The target is a PTS EIIB type-2 domain-containing protein from the Terrabacteria group, and the sequence shown may be a single domain of it. EIIB domains pass phosphate to incoming sugars in the bacterial phosphotransferase system.

Target sequence: MKIVAVTACAGGIAHSYMAAEAIKKSAKKAGDEAKVEIQGSMGLENRLKQSEIDEADMVLLVANIAVREIGRFKGKKIVEIDPGKFVADGDKSLLLAKEKGGFIPTNQ

The binder is a 116-residue nanobody.

Starting sequence: QVQLQESGGGLVQAGGSLRLSCAASGNISGVSVYGWYRQAPGKEREFVAGIAFGELEYADSVKGRFTISRDNAKNTVYLQMNSLKPEDTAVYYCAAVDRIRSPLYWGQGTQVTVSS

The predicted pose of the binder on its target:
């Protein structure tokens, strides 16, 4: 799958970096392609290009505060996962995100 | 590779204090983001405190009681834990991110037990 993600955490930029690395690690392990933007007090790092957003199968918001420039994702399949959950267990969180997005079955 | 080694855990009575240390070694030139996480029995690992680029960050449950700091000369990050409560009992993990090479590193953890 092609995934674009944003991390934005009330705990600040350090927690956002941890979540971003957890997303990338789990996506690579699953054979997915992930690009992760980090939003913090210093602005947006690894800002997603609109072409990347448009091509993505899923928009993954890993945030517990308001995501800046959320209008970029209008019309996309958006899934929200708590940053702490992603850091704690990225593989389980990625599977949960895919279930929520309707990309894999919820029962079985 | 980066190695993180936690120390300073132990048994303490409620209201007491501990200072945890996280010593970083190896190829640390790109390591600029540090955090403390904790995991209590039967619970998920949770964020406690972080430090990046001079910014300090705390989970709401520890604000005002815990302080994160860094000694750049010793490549060590500290967590000063004051006014400890039984609910602070957990294994505490140090984590670090290398912004240049992008791996996330974890320490082995140090046990903190707060008795009432």
């Amino acid at each position: 799958m092609k995934i674009v993600a944003v991390t934005a955490c009330a705990g600040g930029i350090a927690h956002s970096y941890m979540a971003a690395e957890a997303i990338k690690k789990s996506a690579k392990k699953a054979g997915d392609e992930a690009k992760v933007e980090i939003q913090g007090s210093m602005g947006l790092e690894n800002r997603l290009k609109q072409s990347e957003i448009d091509e993505a199968d899923m928009v993954l918001l890993v945030a517990n505060i308001a995501v800046r420039e959320i209008g970029r994702f209008k019309g996309k399949k958006i899934v929200e996962i708590d940053p702490g959950k992603f850091v704690a267990d990225g593989d389980k969180s990625l599977l949960l995100a895919k279930e929520k997005g309707g990309f894999i079955p919820t029962n079985q | 590779q980066v190695q993180l080694q936690e120390s300073g855990g132990g048994l303490v009575q409620a209201g007491g204090s501990l200072r945890l240390s996280c010593a970083a070694s190896g190829n640390i030139s790109g390591v600029s983001v540090y955090g403390w996480y904790r995991q209590a029995p039967g619970k998920e690992r949770e964020f406690v405190a972080g430090i990046a680029f001079g910014e300090l960050e705390y989970a709401d449950s520890v604000k005002g009681r815990f302080t994160i700091s860094r000694d750049n000369a010793k490549n060590t990050v500290y967590l000063q834990m004051n006014s400890l409560k039984p609910e602070d009992t957990a294994v505490y993990y140090c984590a670090a991110v290398d912004r240049i090479r992008s791996p996330l590193y974890w320490g082995q953890g140090t046990q903190v037990t707060v008795s009432s």

Both chains are numbered sequentially, without an antibody numbering scheme. The site on the target comprised a loop at Gly11 and Gly12, a helical stretch from Ile13 to Lys25, and neighbors including Glu45 and Val87. All structures and binding effects described here were computed, and only experiments could confirm them.

## Variant 1: Glu57Asp

Glu57Asp, in CDR2, raised predicted affinity. The glutamate had packed against target Gly12, Ile13 and Ala14 and hydrogen-bonded to the backbone of the last two. The shorter aspartate lay against Gly11 and Gly12 and kept the Ile13 bond. Binder Glu55 also gained contact with Ile13, while Phe53 lost target Met42.

Exposed backbone amides at the start of a helix suit a carboxylate, and aspartate may have presented one with less flexibility to give up. The mutation was kept.

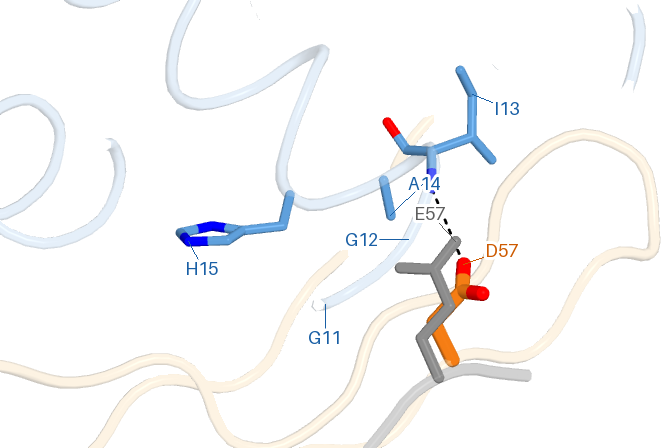
Glu57Asp beside target Gly11 to His15, with the old side chain gray, the new one orange and target residues blue. These views use one predicted model apiece and draw its polar contacts as dashes; the description keeps to bonds found in a majority of the models.

## Variant 2: Gly50Asp

With Gly50Asp in CDR2, predicted affinity fell sharply. The glycine had only grazed target Ala14, and the variant could not be placed reliably on the target. A residue with little contact can still matter, and this one probably left room that a side chain would crowd.

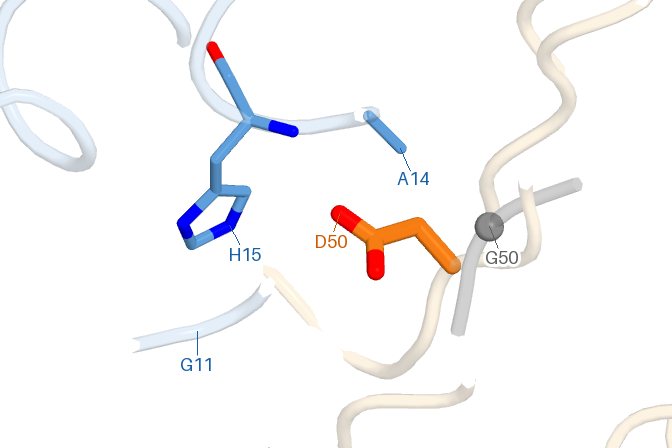
Gly50Asp with target Gly11, Ala14 and His15.

## Variant 3: Ile28Thr and Phe53Asn

Ile28Thr in CDR1 and Phe53Asn in CDR2 together left the score essentially level. Position 28 made no consistent target contact in either form. At 53, packing against target Tyr17 gave way to a hydrogen bond, while binder Ala52 gained packing on Tyr17 and Asp57 bonded to the Ala14 backbone. Tyrosine offers both a ring and a hydroxyl, so one interaction may have replaced the other. Neither mutation was retained.

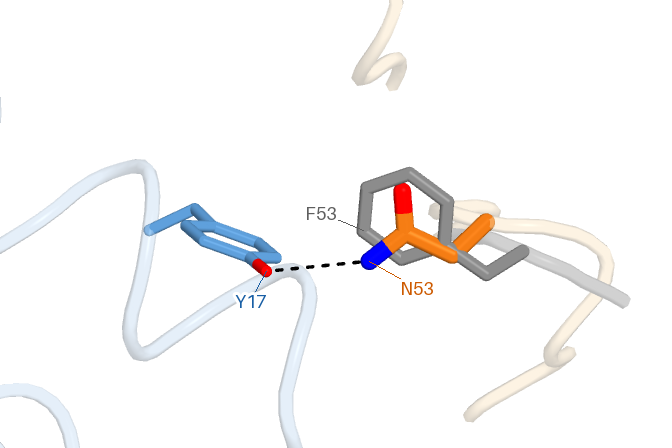
Phe53Asn with target Tyr17.

## Variant 4: Asp57His

Asp57His made no appreciable difference to predicted affinity. Histidine still rested on target Gly11 and Gly12 but lost the Ile13 backbone bond, while binder Arg99 gained a hydrogen bond to target Tyr17. A negative charge at 57 therefore seemed dispensable, although the new bond may have compensated. Aspartate stayed.

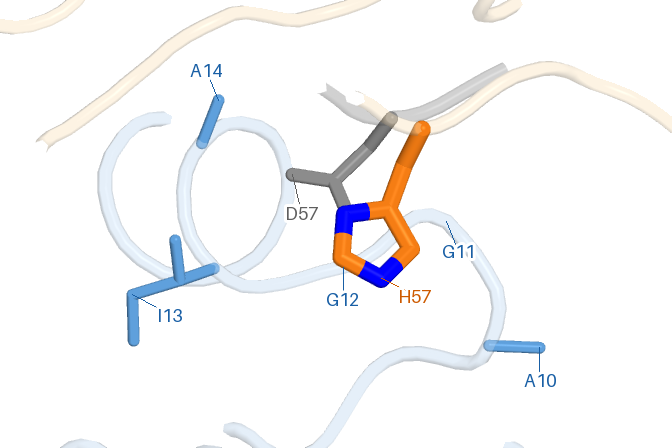
Asp57His with target Ala10 to Ala14.

## Variant 5: Ser102Thr

Ser102Thr, in CDR3, was inferior by the score to the best design so far. Serine had hydrogen-bonded to target Lys24, whereas threonine only brushed Glu21 and Lys24. Its extra methyl group may have fitted poorly in the loop as it then stood, though the contacts did not establish the cause.

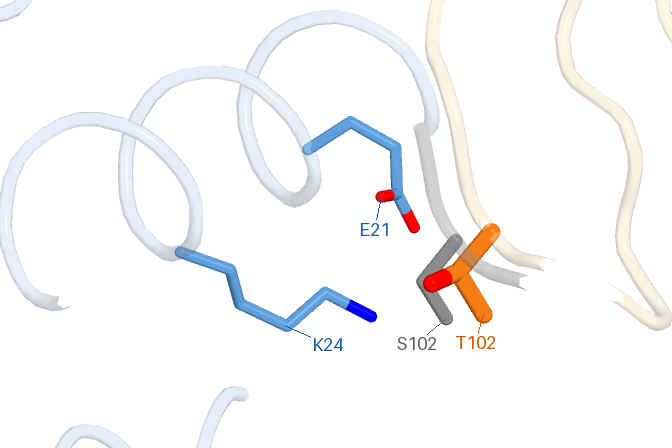
Ser102Thr with target Glu21 and Lys24.

## Variant 6: Val33Tyr and Glu55Lys

Combining Val33Tyr in CDR1 with Glu55Lys in CDR2 brought a large fall in predicted affinity. Valine had packed against target Ala14 and Tyr17, and glutamate had touched Ile13 and hydrogen-bonded to Ser41. No dependable bound arrangement emerged. Crowding by the aromatic ring or the charge reversal could have been responsible, but the two could not be separated.

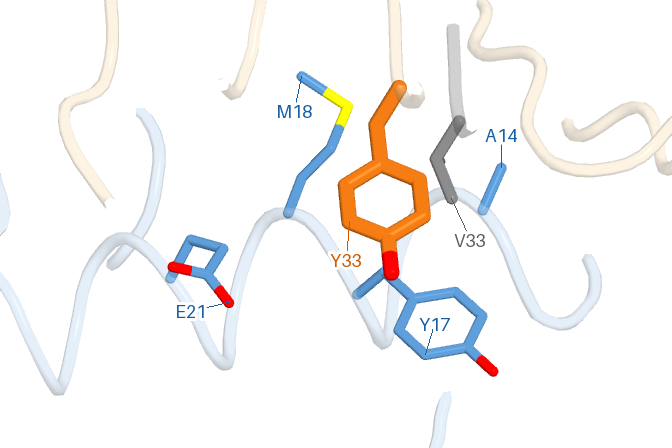
Val33Tyr with target Ala14, Tyr17, Met18 and Glu21.

## Variant 7: Gly50Gln

Gly50Gln was far inferior by the score. Where glycine had sat lightly against target Ala14, glutamine left the binding geometry uncertain. Since a neutral side chain fared as badly as aspartate, lack of space, or a backbone shape that needs glycine, was a likelier explanation than charge.

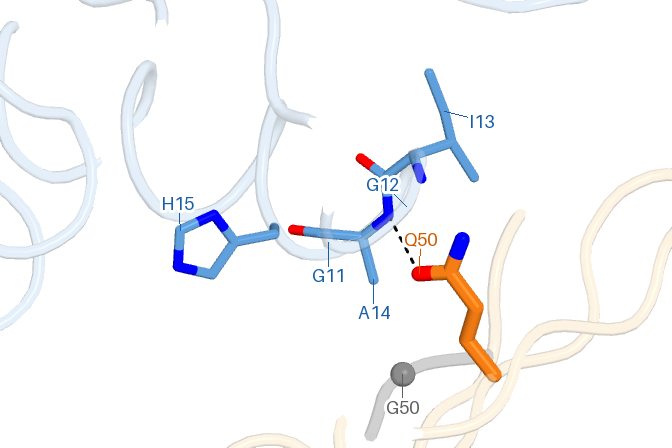
Gly50Gln with target Gly11 to His15.

## Variant 8: Ser102Gly

Predicted affinity held steady with Ser102Gly. Glycine gave up the hydrogen bond to target Lys24 and barely reached Glu21, and binder Asp57 lost its Ile13 backbone bond. The Lys24 bond thus appeared to be worth little, perhaps because water competes well for exposed polar groups. Its loss alone could not explain the earlier threonine result. Serine remained in place.

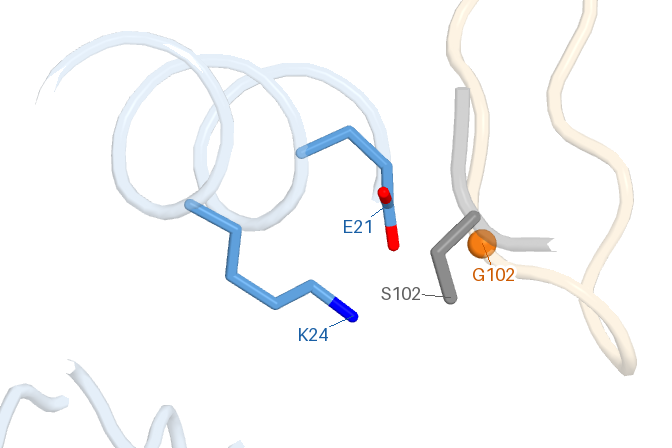
Ser102Gly with target Glu21 and Lys24.

## Variant 9: Ala96Trp and Ser102Ala

The CDR3 pair Ala96Trp and Ser102Ala lowered predicted affinity. Despite its size, tryptophan only skimmed target Met18, as alanine had, and position 102 again lost its Lys24 bond. Binder Ala52 gained Tyr17 packing and Asp57 an Ala14 backbone bond, while Glu55 lost Ile13. The tolerance of glycine at 102 cast some suspicion on the tryptophan, but neither mutation was tested alone.

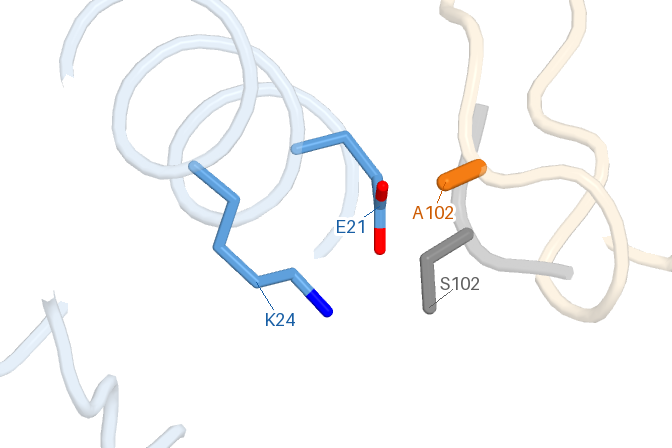
Ser102Ala with target Glu21 and Lys24.

## Variant 10: Arg99Phe

Arg99Phe, in CDR3, proved inferior by the score. Arginine had both packed on target Tyr17 and formed a salt bridge with Glu45, and phenylalanine preserved only the packing. New contacts from binder Ala52 to Tyr17 and from Asp57 to the Ala14 backbone did not make up the difference, suggesting that the charge pair mattered.

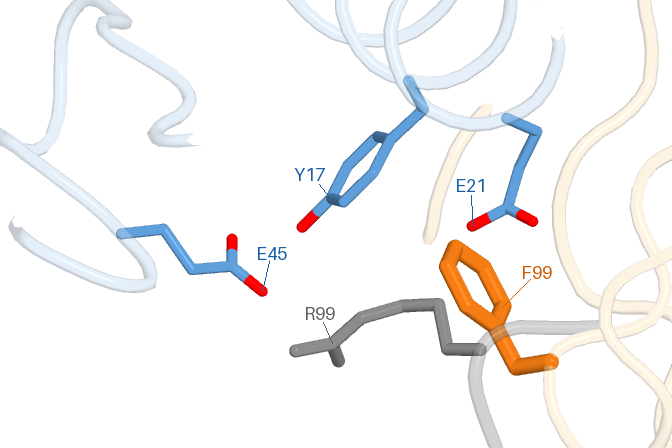
Arg99Phe with target Tyr17, Glu21 and Glu45.

## Variant 11: Pro103Glu

Predicted affinity rose with Pro103Glu in CDR3. Both residues made only marginal contact with target Glu21, but neighboring binder Ser102 gained a hydrogen bond to it. The benefit may have been indirect: removing proline frees the backbone, and a negative charge could complement target Lys24 and Lys25 nearby. This variant became the best design so far.

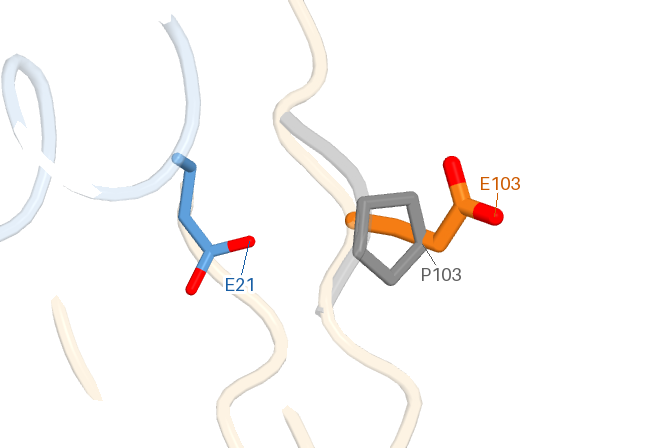
Pro103Glu with target Glu21.

## Variant 12: Ile51Met and Ser102Thr

Ile51Met in CDR2, together with Ser102Thr, was superior by the score. Position 51 remained at the fringe of target Ala14, while position 102 exchanged hydrogen bonds to Glu21 and Lys24 for packing against Lys24 and Lys25. Packing also spread along the target helix, with binder Val33 reaching Met18, Ala52 reaching Tyr17 and Arg99 reaching Glu21.

Threonine had been unfavorable with proline next door, so Glu103 may have let its methyl group settle against the lysines' hydrocarbon stems. Met51 could also have supplied the gain. Both mutations were carried forward.

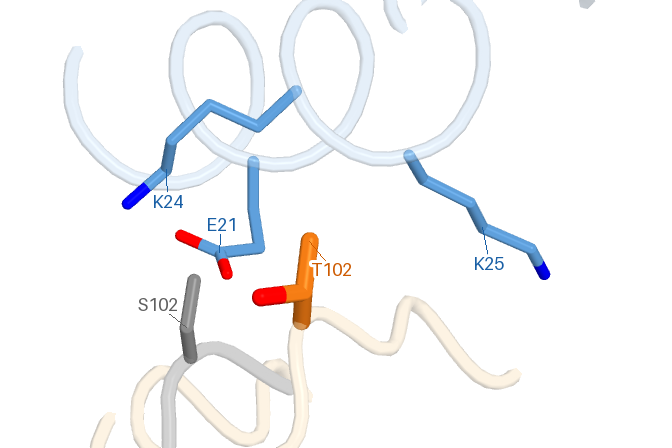
Ser102Thr with target Glu21, Lys24 and Lys25.

## Variant 13: Ala95Leu

Ala95Leu, in CDR3, scored on a par with the best design so far. Leucine packed on target Met18, as alanine had. Binder Phe47 gained Met18, Asp57 gained Ala14 packing and Thr102 bonded to Glu21, but Val33 lost Ala14 and Tyr37 lost Met18. The added bulk seemed merely to redistribute contacts, and it was not adopted.

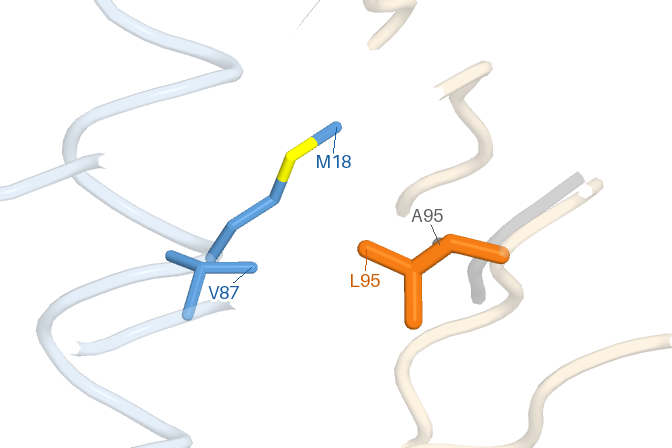
Ala95Leu with target Met18 and Val87.

## Variant 14: Asp57Gln and Thr102Ser

Asp57Gln with Thr102Ser reduced predicted affinity. Aspartate now bonded to the backbone of both target Ile13 and Ala14, whereas glutamine kept only the Ala14 bond and the Gly12 packing. Serine traded packing on the lysines for bonds to Glu21 and Lys24, and the three helix contacts gained in variant 12 disappeared. Because Met51 was still present, those contacts may have depended on Thr102, although Gln57 complicated the comparison.

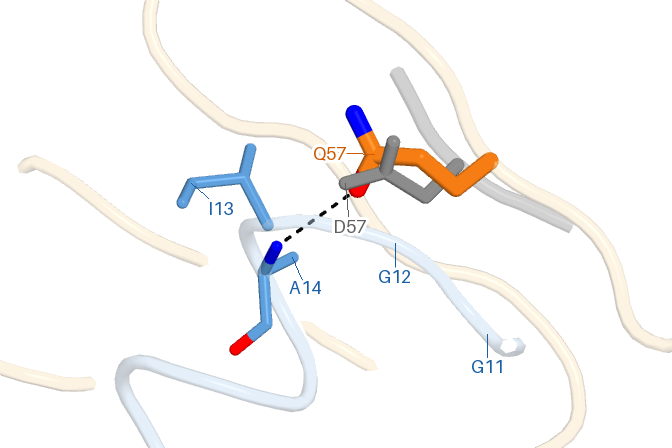
Asp57Gln with target Gly11 to Ala14.

## Variant 15: Ala52Met

Ala52Met, in CDR2, was inferior by the score. Alanine had fitted against target Ala14 and Tyr17, but methionine touched only Tyr17, and binder Val33 and Phe53 both lost their packing on that ring. The longer side chain probably disturbed a cluster that was already snug.

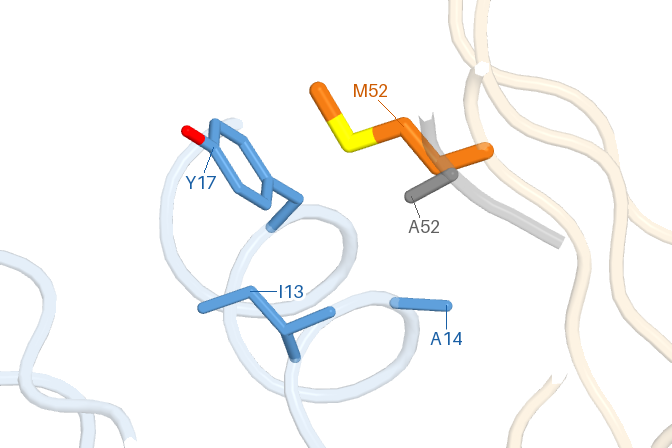
Ala52Met with target Ile13, Ala14 and Tyr17.

## Variant 16: Asp57Leu and Arg99Trp

Predicted affinity fell steeply with Asp57Leu and Arg99Trp. Aspartate had bonded to the target Ile13 and Ala14 backbone, and arginine had packed on Tyr17 and Glu21 and paired with Glu45, despite lying near the like-charged Lys24. The variant yielded no trustworthy complex. Neither replacement could reproduce those polar interactions, which plausibly explained the loss, but their separate shares were unknown.

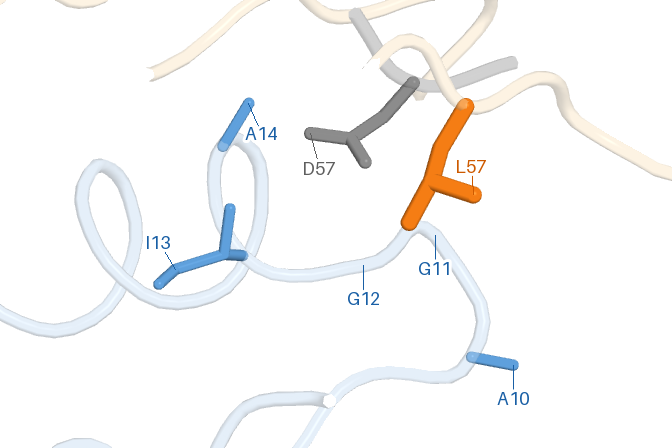
Asp57Leu with target Ala10 to Ala14.

## The resulting design

The best design overall was variant 12, carrying Ile51Met, Glu57Asp, Ser102Thr and Pro103Glu. It was far superior to the starting nanobody by the score, with a confidently modelled interface in which Glu103 formed a salt bridge with target Lys25.

Final sequence: QVQLQESGGGLVQAGGSLRLSCAASGNISGVSVYGWYRQAPGKEREFVAGMAFGELDYADSVKGRFTISRDNAKNTVYLQMNSLKPEDTAVYYCAAVDRIRTELYWGQGTQVTVSS

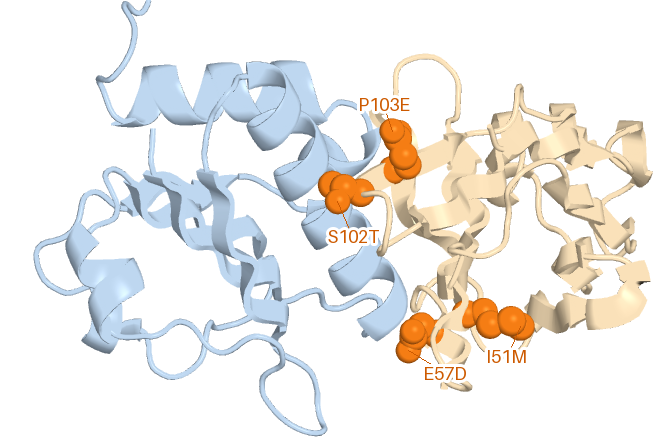
The whole final complex, with the target pale blue, the binder pale orange and side chains that differ from the start as orange spheres.

## What this target wants

The predictions favored a close, largely nonpolar fit along the target helix. Binder Val33, Ala52, Phe53, Ala95 and Val97 covered target Ala14, Tyr17, Met18 and Glu21, while framework Tyr37, Phe47 and Trp106 covered His15 and Val87. Glycine at 50 and alanine at 52 were preferred to the larger residues tried, and extra bulk at 95 added nothing.

Around that core, the models favored a compact polar residue at 57 facing the Ile13 and Ala14 backbone, with histidine about as good as aspartate. They also favored arginine at 99 for target Glu45, and glutamate at 103 near Lys25, accompanied by Thr102 and Met51. The changes to avoid, by these predictions, were adding a side chain at 50, lengthening 52, and replacing polar partners with hydrophobic bulk, particularly at 99.